The target, a bacterial polymer-forming cytoskeletal protein: MAYMAPNAAANKEEKADTVFAADLEVQGTIKFTGSLMIEGVFNGEILSEGLLIVGPEAKVTATIRTKNLISKGEIQGDVFAGEQVVLEKTAVHNGNITSPGIVIERGSTFNGSCSMKRDASVGPQGN

The starting design, an 80-residue minibinder: MYEVKFVDKNGKELVIKSSSKERFLGLLSFVLLQQVEKNPDNEILKKMYEESFEEVIRKNYQKYFDQYKDIEFDLILILN

The predicted pose of the binder on its target:
Amino acid sequence: MAYMAPNAAANKEEKADTVFAADLEVQGTIKFTGSLMIEGVFNGEILSEGLLIVGPEAKVTATIRTKNLISKGEIQGDVFAGEQVVLEKTAVHNGNITSPGIVIERGSTFNGSCSMKRDASVGPQGN
Amino acid sequence: MYEVKFVDKNGKELVIKSSSKERFLGLLSFVLLQQVEKNPDNEILKKMYEESFEEVIRKNYQKYFDQYKDIEFDLILILN
């Protein structure tokens, strides 16, 4: 069992450093390194080196770059994840997903293409 | 419903809406602080921040201001 990112499994899904509450609507470009849970409406771009959680009632229209994504709600847009994307059973995702790991749970809706590429394997020629 | 829209010279927009005055002012004040830090010579931004932050303090909304401190809003605002 040395395996399997046990630290990721030990992270509690309910906790995030910042929460955009359900009555909050934001349009713009945001960056963060820790974790963010969006429970409301977001439009724009998300740039992260951490964890994005999209709550079950959330509606996100964005290009998303993050390390990890857990979606329980609605996303319209493309996702580029450095480690993993999880679409949980209540999720609806319209757009393409590029990530080394992709989990699509039974019950979720996914309309788009998946590409399971690692950043190192693509190597922009070392540039 | 409380709402504000910022637009910079490049056409980038930041829009904040909330039905909660507390959450609206908390986020608005935090965004203005970031803009003041990016534009230290802009007296208009300083005054806008000070006015919004006085409301946050007077109404004891500090908790909402603190919850956003790890989020960077990537917008360069230029206000008249």
């Amino acid at each position: 069992m040395a395996y399997m990112a046990p630290n990721a499994a030990a992270n509690k899904e309910e906790k995030a450093d910042t929460v955009f509450a359900a009555d909050l609507e934001v349009q713009g470009t945001i960056k963060f390194t820790g974790s963010l849970m969006i429970e409301g409406v977001f439009n724009g771009e998300i740039l992260s080196e951490g964890l994005l959680i999209v709550g079950p009632e959330a509606k996100v229209t964005a290009t998303i770059r993050t390390k990890n994504l857990i979606s329980k709600g609605e996303i319209q847009g493309d996702v580029f994840a450095g480690e993993q994307v999880v679409l949980e059973k209540t999720a609806v995702h319209n757009g393409n997903i590029t990530s080394p790991g992709i989990v699509i749970e039974r019950g979720s809706t996914f309309n788009g293409s998946c590409s399971m590429k690692r950043d190192a394997s693509v190597g922009p020629q070392g540039n | 419903m409380y709402e504000v829209k910022f637009v910079d010279k490049n056409g980038k927009e930041l829009v904040i809406k909330s039905s909660s005055k507390e959450r609206f002012l908390g986020l608005l004040s935090f965004v203005l602080l970031q803009q003041v830090e990016k534009n230290p010579d802009n007296e208009i931004l300083k005054k806008m921040y000070e006015e919004s932050f006085e409301e946050v303090i007077r109404k004891n909304y500090q908790k909402y201001f603190d919850q956003y401190k790890d989020i960077e809003f990537d917008l360069i605002l230029i206000l008249n």

The site ran from target D17 to L36, mostly along strands, and offered both backbone for hydrogen bonding and hydrophobic side chains, including F20, L24, I30 and F32. In the starting design, V15 and K17 of the binder's second strand paired backbone to backbone with target Q27 and E25. From the binder's first helix, R23 formed a salt bridge with target D23, and L27 lay against target L24. Binder Q67 and Y68, in the third helix, met target T18 to F20. In the following binder loop, I71 and F73 made hydrophobic contacts, while E72 and D74 paired with the backbone of target K31 and T29.

All structures and binding effects described here were computed, and only experiments could confirm them. Each candidate carried one or more mutations to the parent sequence, meaning the best binder up to that point.

The first candidate, L27->I/D74->A, was annotated as strongly affinity-reducing in the prediction. Binder L27 had rested on target L24, and binder D74 had lain against target T29 and K31 while hydrogen bonding to the T29 backbone. With both changed, the binder could not be placed reliably on the target. Isoleucine branches closer to the backbone than leucine, and alanine lacks aspartate's charge, but the loss could not be divided between them. Neither mutation was kept.

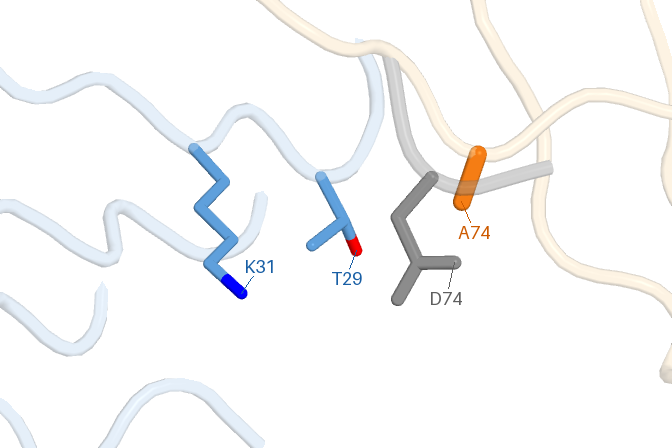
Binder D74->A beside target T29 and K31, with the old side chain in gray, the new one in orange and target residues in blue. Each close-up shows one of several predicted models, with close polar atoms joined by dashes; the text follows the consensus of the predictions, so the two can differ.

Predicted binding affinity following D74->M turned out far lower. This time the loop aspartate changed alone, and its contacts with target T29 and K31 gave way to an uncertain binding geometry. Methionine can make the same backbone hydrogen bond, so the side chain probably mattered: a short, negative group may suit both the shape of this loop and the neighboring target lysine. The parent sequence retained D74.

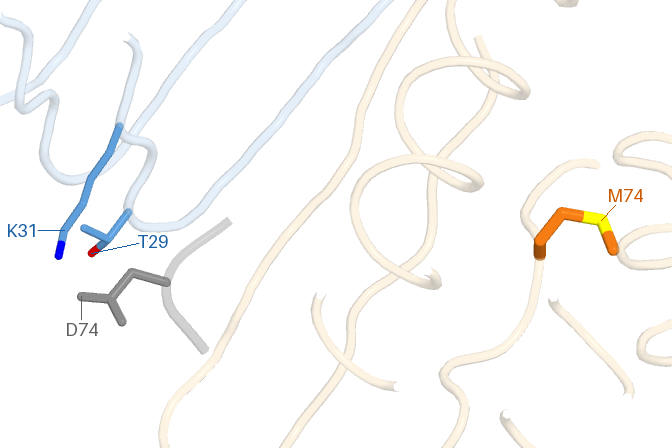
Binder D74->M near target T29 and K31, with the variant superimposed on the earlier design's pose.

L27->G appeared in the model to impair binding to the target severely. The mutation removed the first-helix side chain that had met target L24, and no dependable complex emerged. Glycine offers almost no hydrophobic surface and tends to loosen helices, so either the contact or its support could have suffered. The candidate was set aside.

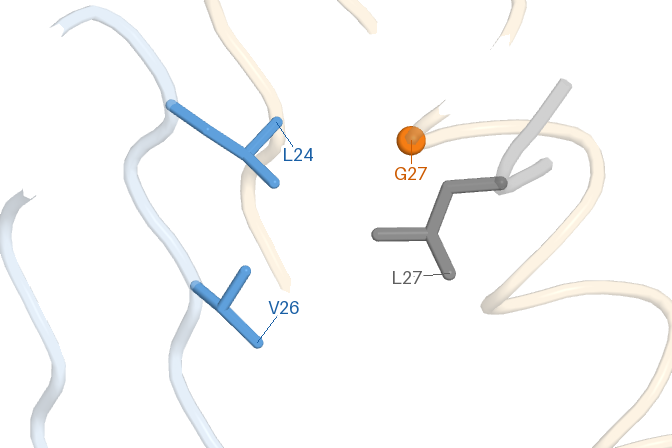
Binder L27->G, shown with target L24 and V26.

Applied to the parent sequence, L27->A was predicted to disfavor binding heavily. Again the contact with target L24 was lost, and no trustworthy arrangement was found. Alanine is comfortable in helices, so glycine's flexibility was unlikely to be the whole explanation at this position. Both results suggested that the binder needed leucine's reach and hydrophobic bulk here, and L27 stayed.

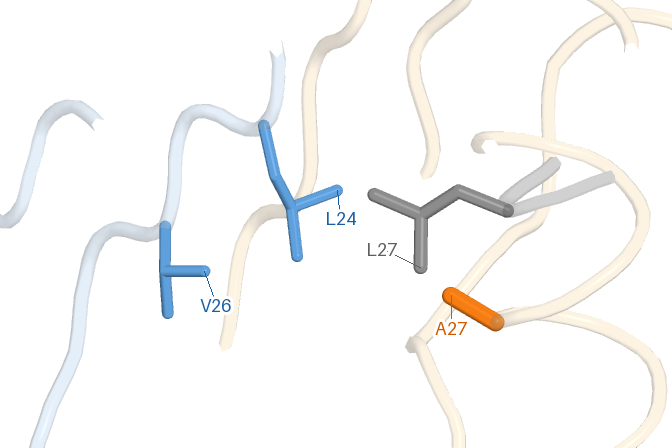
Binder L27->A, shown with target L24 and V26.

Owing to S20->N/N60->G, the modelled complex strengthened. Both positions lay in binder loops. Residue 20 only grazed target D23, whether serine or asparagine, and residue 60 had no lasting contact in either form. Elsewhere, binder F73 gained packing against target F20, while binder I71 lost its packing with target L36 and binder D74 its packing with target K31. Asparagine and glycine both accommodate turns, which might have helped, but the contacts gave no clear explanation and neither mutation could be credited alone. This candidate became the parent sequence.

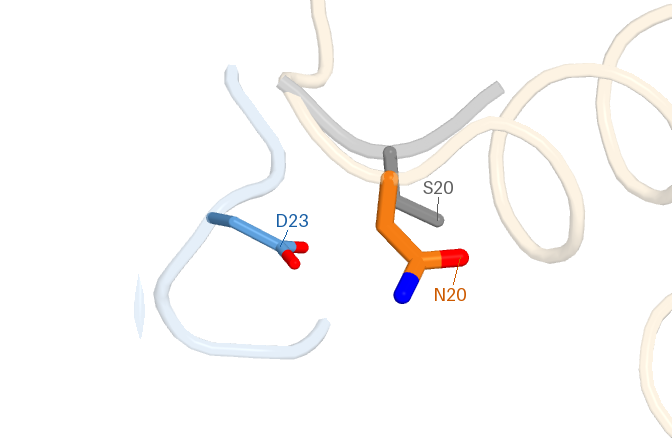
Binder S20->N next to target D23.

The computed annotation for I76->V was roughly affinity-neutral. This binder loop position, just beyond the stretch that paired with the target, made no consistent contact as isoleucine or as valine. Trimming one carbon there apparently mattered little, and the mutation was not carried forward.

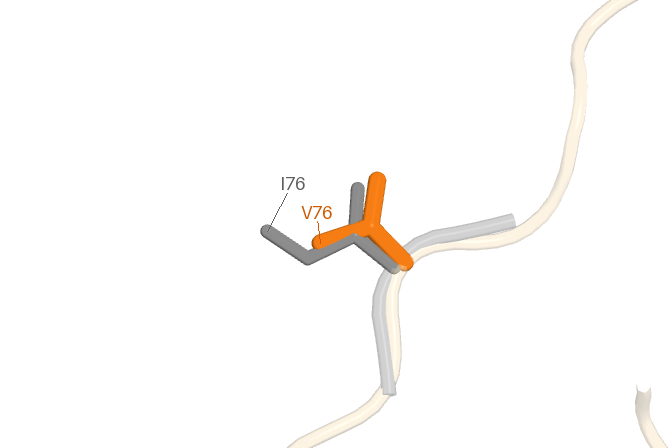
Binder I76->V, with no target residue near enough to be drawn.

Following E72->K, predicted affinity came out lower. Binder E72 had lain along target K31 and shared a backbone hydrogen bond with it, whereas the lysine held no stable contact and the binder shifted. In the new position, binder N20 packed against and hydrogen bonded to target D23, and binder I76 reached target T29. However, binder Q67 lost its backbone hydrogen bond to target T18, and binder Y68 left target T18 and F20. Repulsion between the two lysines was a plausible cause, and the added contacts evidently did not compensate. E72 was retained.

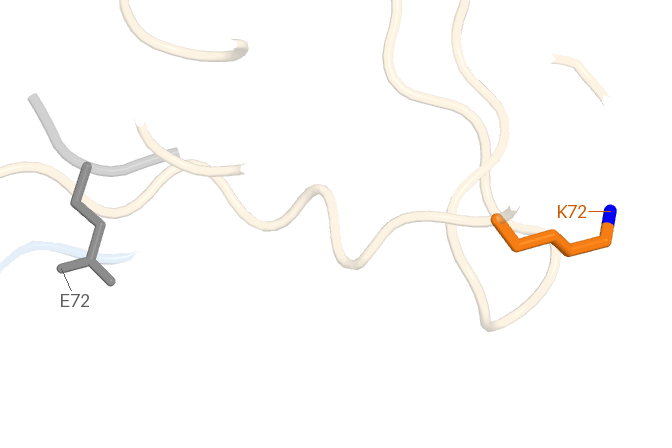
Binder E72->K, with the old binder superimposed on the new pose and no target residue close enough to show.

I78->P appeared to improve predicted binding to the target. Neither isoleucine nor proline touched the target consistently from this loop near the binder's C-terminus, and the one gain was packing between binder Q67 and target T18. Proline restricts the backbone and might have steadied the end of the chain, although the contacts did not establish that. The mutation joined S20->N/N60->G in the parent sequence.

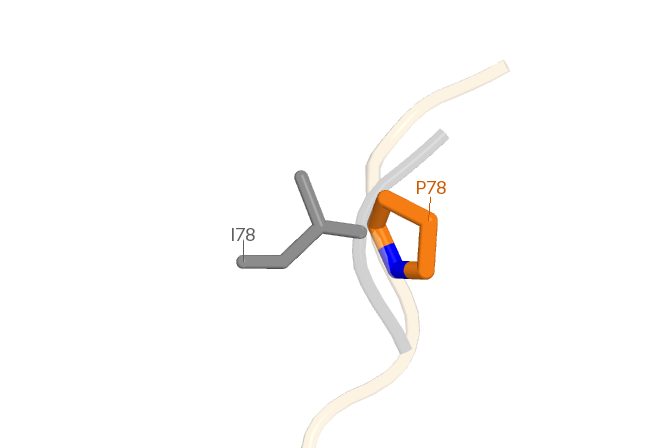
Binder I78->P, with no target residue within drawing range.

Introduced into that parent sequence, S18->Y/F73->L strongly disfavored binding in the model. Binder S18, on the second strand, had hydrogen bonded to the backbone of target D23 and nestled against target L24, while binder F73 had covered target F20 and I30. The candidate had no reliable placement. Tyrosine could have crowded a space suited to serine, and leucine could have filled the aromatic ring's place poorly, but the two effects were not separated. Both mutations were dropped.

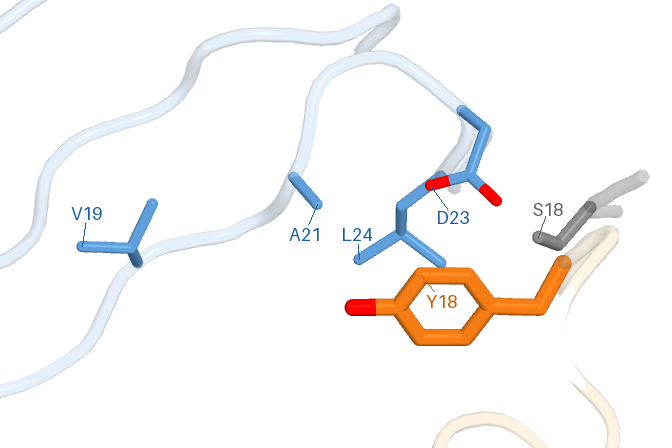
Binder S18->Y among target V19, A21, D23 and L24.

With E72->V/F73->D, the predicted complex weakened greatly. These adjacent binder loop residues had served different partners, E72 pairing with target K31 and F73 resting on target F20 and I30, and afterward no convincing bound arrangement remained. Valine removed a negative charge beside a lysine, while aspartate brought one to a hydrophobic surface, where shedding its water would be costly. Either could have contributed, and the parent sequence stood.

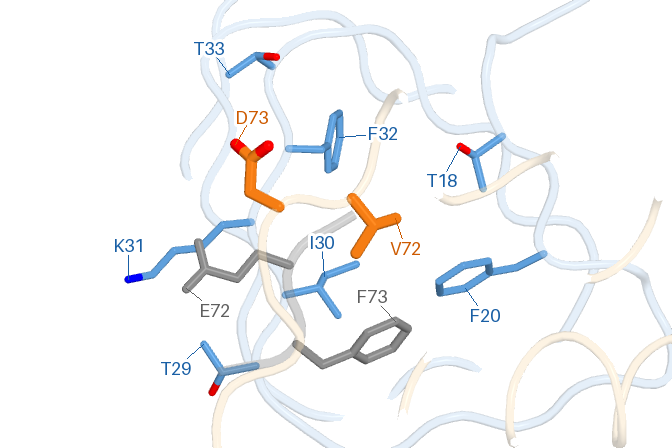
Binder E72->V/F73->D overlaid on the earlier design's pose, with target T18, F20 and T29 through T33.

E13->S was annotated as about neutral for predicted affinity. The glutamate, on the binder's second strand, had hydrogen bonded to target Q27, and the shorter serine only brushed target Q27 and G28. That bond seemed to be worth little, as often happens when water can satisfy the same polar groups. With no clear gain, the parent sequence kept E13.

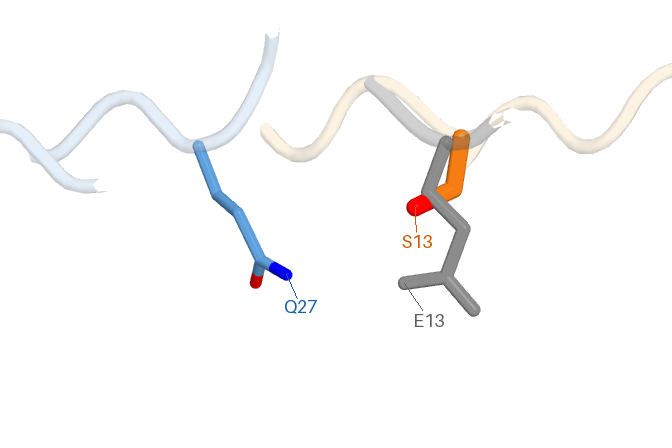
Binder E13->S beside target Q27.

Computed affinity after D70->K/E72->G turned out much lower. In the parent sequence, binder loop residue D70 sat near the like charge of target D17, but it also leaned on target F32 and hydrogen bonded to target T33 and to the backbone of T33 and G34. Lysine exchanged all of this for packing and a salt bridge with target D17. Binder G72 kept the backbone hydrogen bond to target K31 but lost the packing. The new charge pair was presumably outweighed by the lost contacts, a floppier loop or both, and the candidate was discarded.

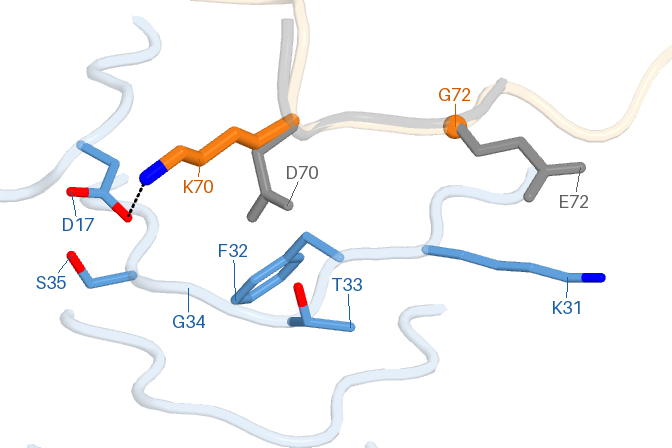
Binder D70->K/E72->G with target D17 and K31 through S35.

Y68->N appeared to impair modelled binding. The tyrosine in the binder's third helix had spread across target T18 and F20, which asparagine scarcely reached. Its neighbors loosened too: binder Q67 lost its packing with target T18 and its hydrogen bond to the target V19 backbone, and binder D70 came away from target F32. The large ring therefore seemed to help seat this whole region, and Y68 remained.

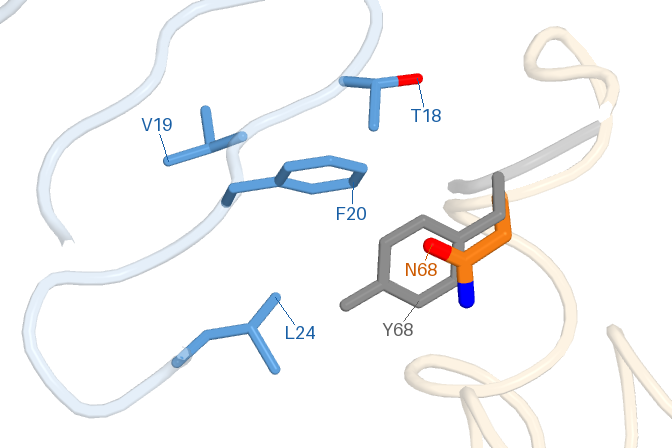
Binder Y68->N facing target T18, V19, F20 and L24.

Applied to the parent sequence, N20->P was computed to disfavor binding sharply. Proline in this binder loop pressed against target D23, which asparagine had only skimmed. Yet binder S18 lost its packing with target L24, and binder Q67 lost both its packing with target T18 and its bond to the target V19 backbone. Unlike serine or asparagine, proline has a locked backbone angle and no amide hydrogen, so it may have distorted the link between the second strand and first helix. The mutation was not adopted.

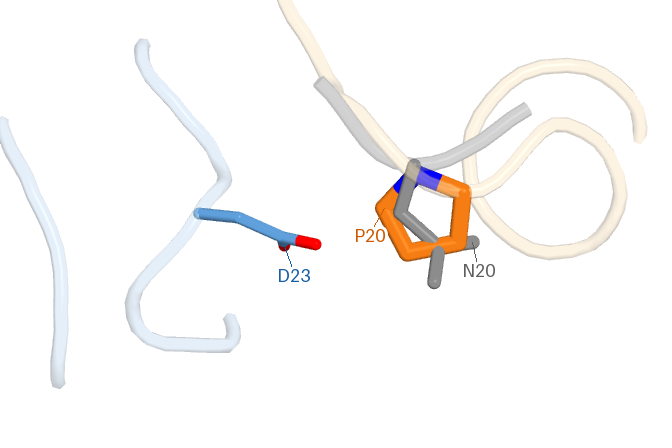
Binder N20->P next to target D23.

Owing to F73->H, the complex was predicted to weaken greatly. The binder's loop phenylalanine had lain on target F20 and I30, and with histidine the binding geometry became uncertain. Histidine is also a flat ring, but smaller and more polar, so this lone mutation suggested a need for a large hydrophobic surface. The earlier paired mutations to leucine and aspartate were consistent with that reading. F73 was kept.

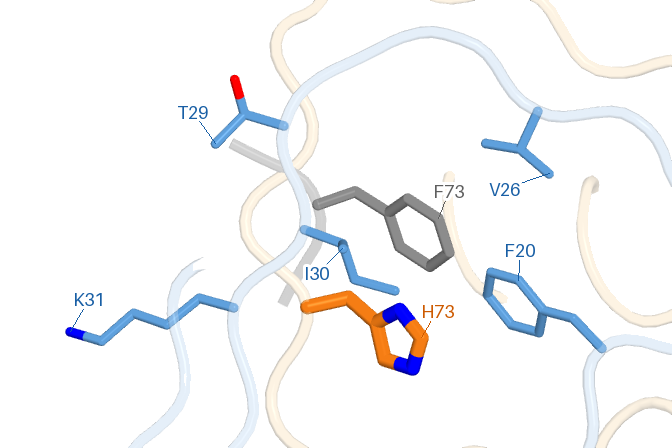
Binder F73->H among target F20, V26, T29, I30 and K31.

The predicted annotation for Y68->E was strongly affinity-reducing. Where the third-helix tyrosine had covered target T18 and F20, glutamate left the binder without a credible placement. Like asparagine, it removed the ring, and putting a charge beside target F20 may explain why it fared so poorly. The parent sequence was unchanged.

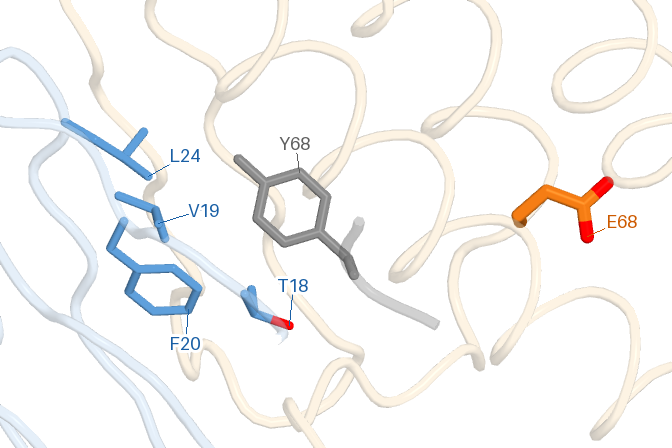
Binder Y68->E superimposed on the earlier design's pose, with target T18, V19, F20 and L24.

Expected binding affinity following F30->V turned out higher. Neither residue at this position in the binder's first helix made sustained contact with the target. Elsewhere, binder S18 and the backbone of binder N20 gained hydrogen bonds to target D23, and binder Q67 traded its bond to the target V19 backbone for packing against that residue. Binder D70 lost both its unfavorable closeness to target D17 and its packing with target F32. A smaller side chain may have let the binder settle differently, though that indirect route remained an inference. The mutation was kept.

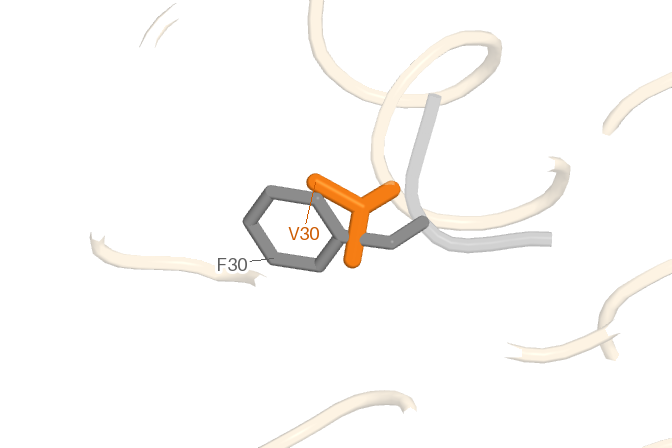
Binder F30->V, with no target residue lying near enough to appear.

That candidate, carrying S20->N/F30->V/N60->G/I78->P, was the best overall, with a confidently modelled interface and far better predicted binding than the starting design.

Its sequence: MYEVKFVDKNGKELVIKSSNKERFLGLLSVVLLQQVEKNPDNEILKKMYEESFEEVIRKGYQKYFDQYKDIEFDLILPLN

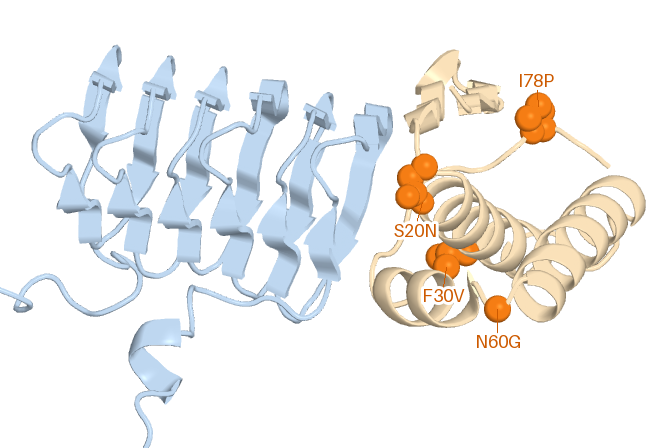
The whole final complex, with the target in pale blue, the binder in pale orange and the side chains that differ from the start as orange spheres.

For this target, the predictions favored backbone pairing supported by hydrophobic packing. Binder V15 and K17 paired with target Q27 and E25, and binder E72 and D74 with target K31 and T29, where the acidic side chains fared better than the replacements tried. The preferred packing residues were leucine at binder 27 against target L24, tyrosine at binder 68 against target T18 and F20, and phenylalanine at binder 73 against target I30. Around target D23, the best design used a small polar S18, an N20 in the loop and a positive R23. Binder I71 lay broadly across the hydrophobic patch and Q67 met target T18 and V19, though these, like binder V15, K17 and R23, were never varied.

The predictions argued against shrinking binder L27, putting polar or charged groups in place of Y68 or F73, giving up the acids near target K31, or placing proline at binder 20. They were largely indifferent to shortening binder E13 or I76. Every predicted gain came from positions with little or no direct contact, which favored preserving the main contact residues and adjusting the loops and helix that supported them.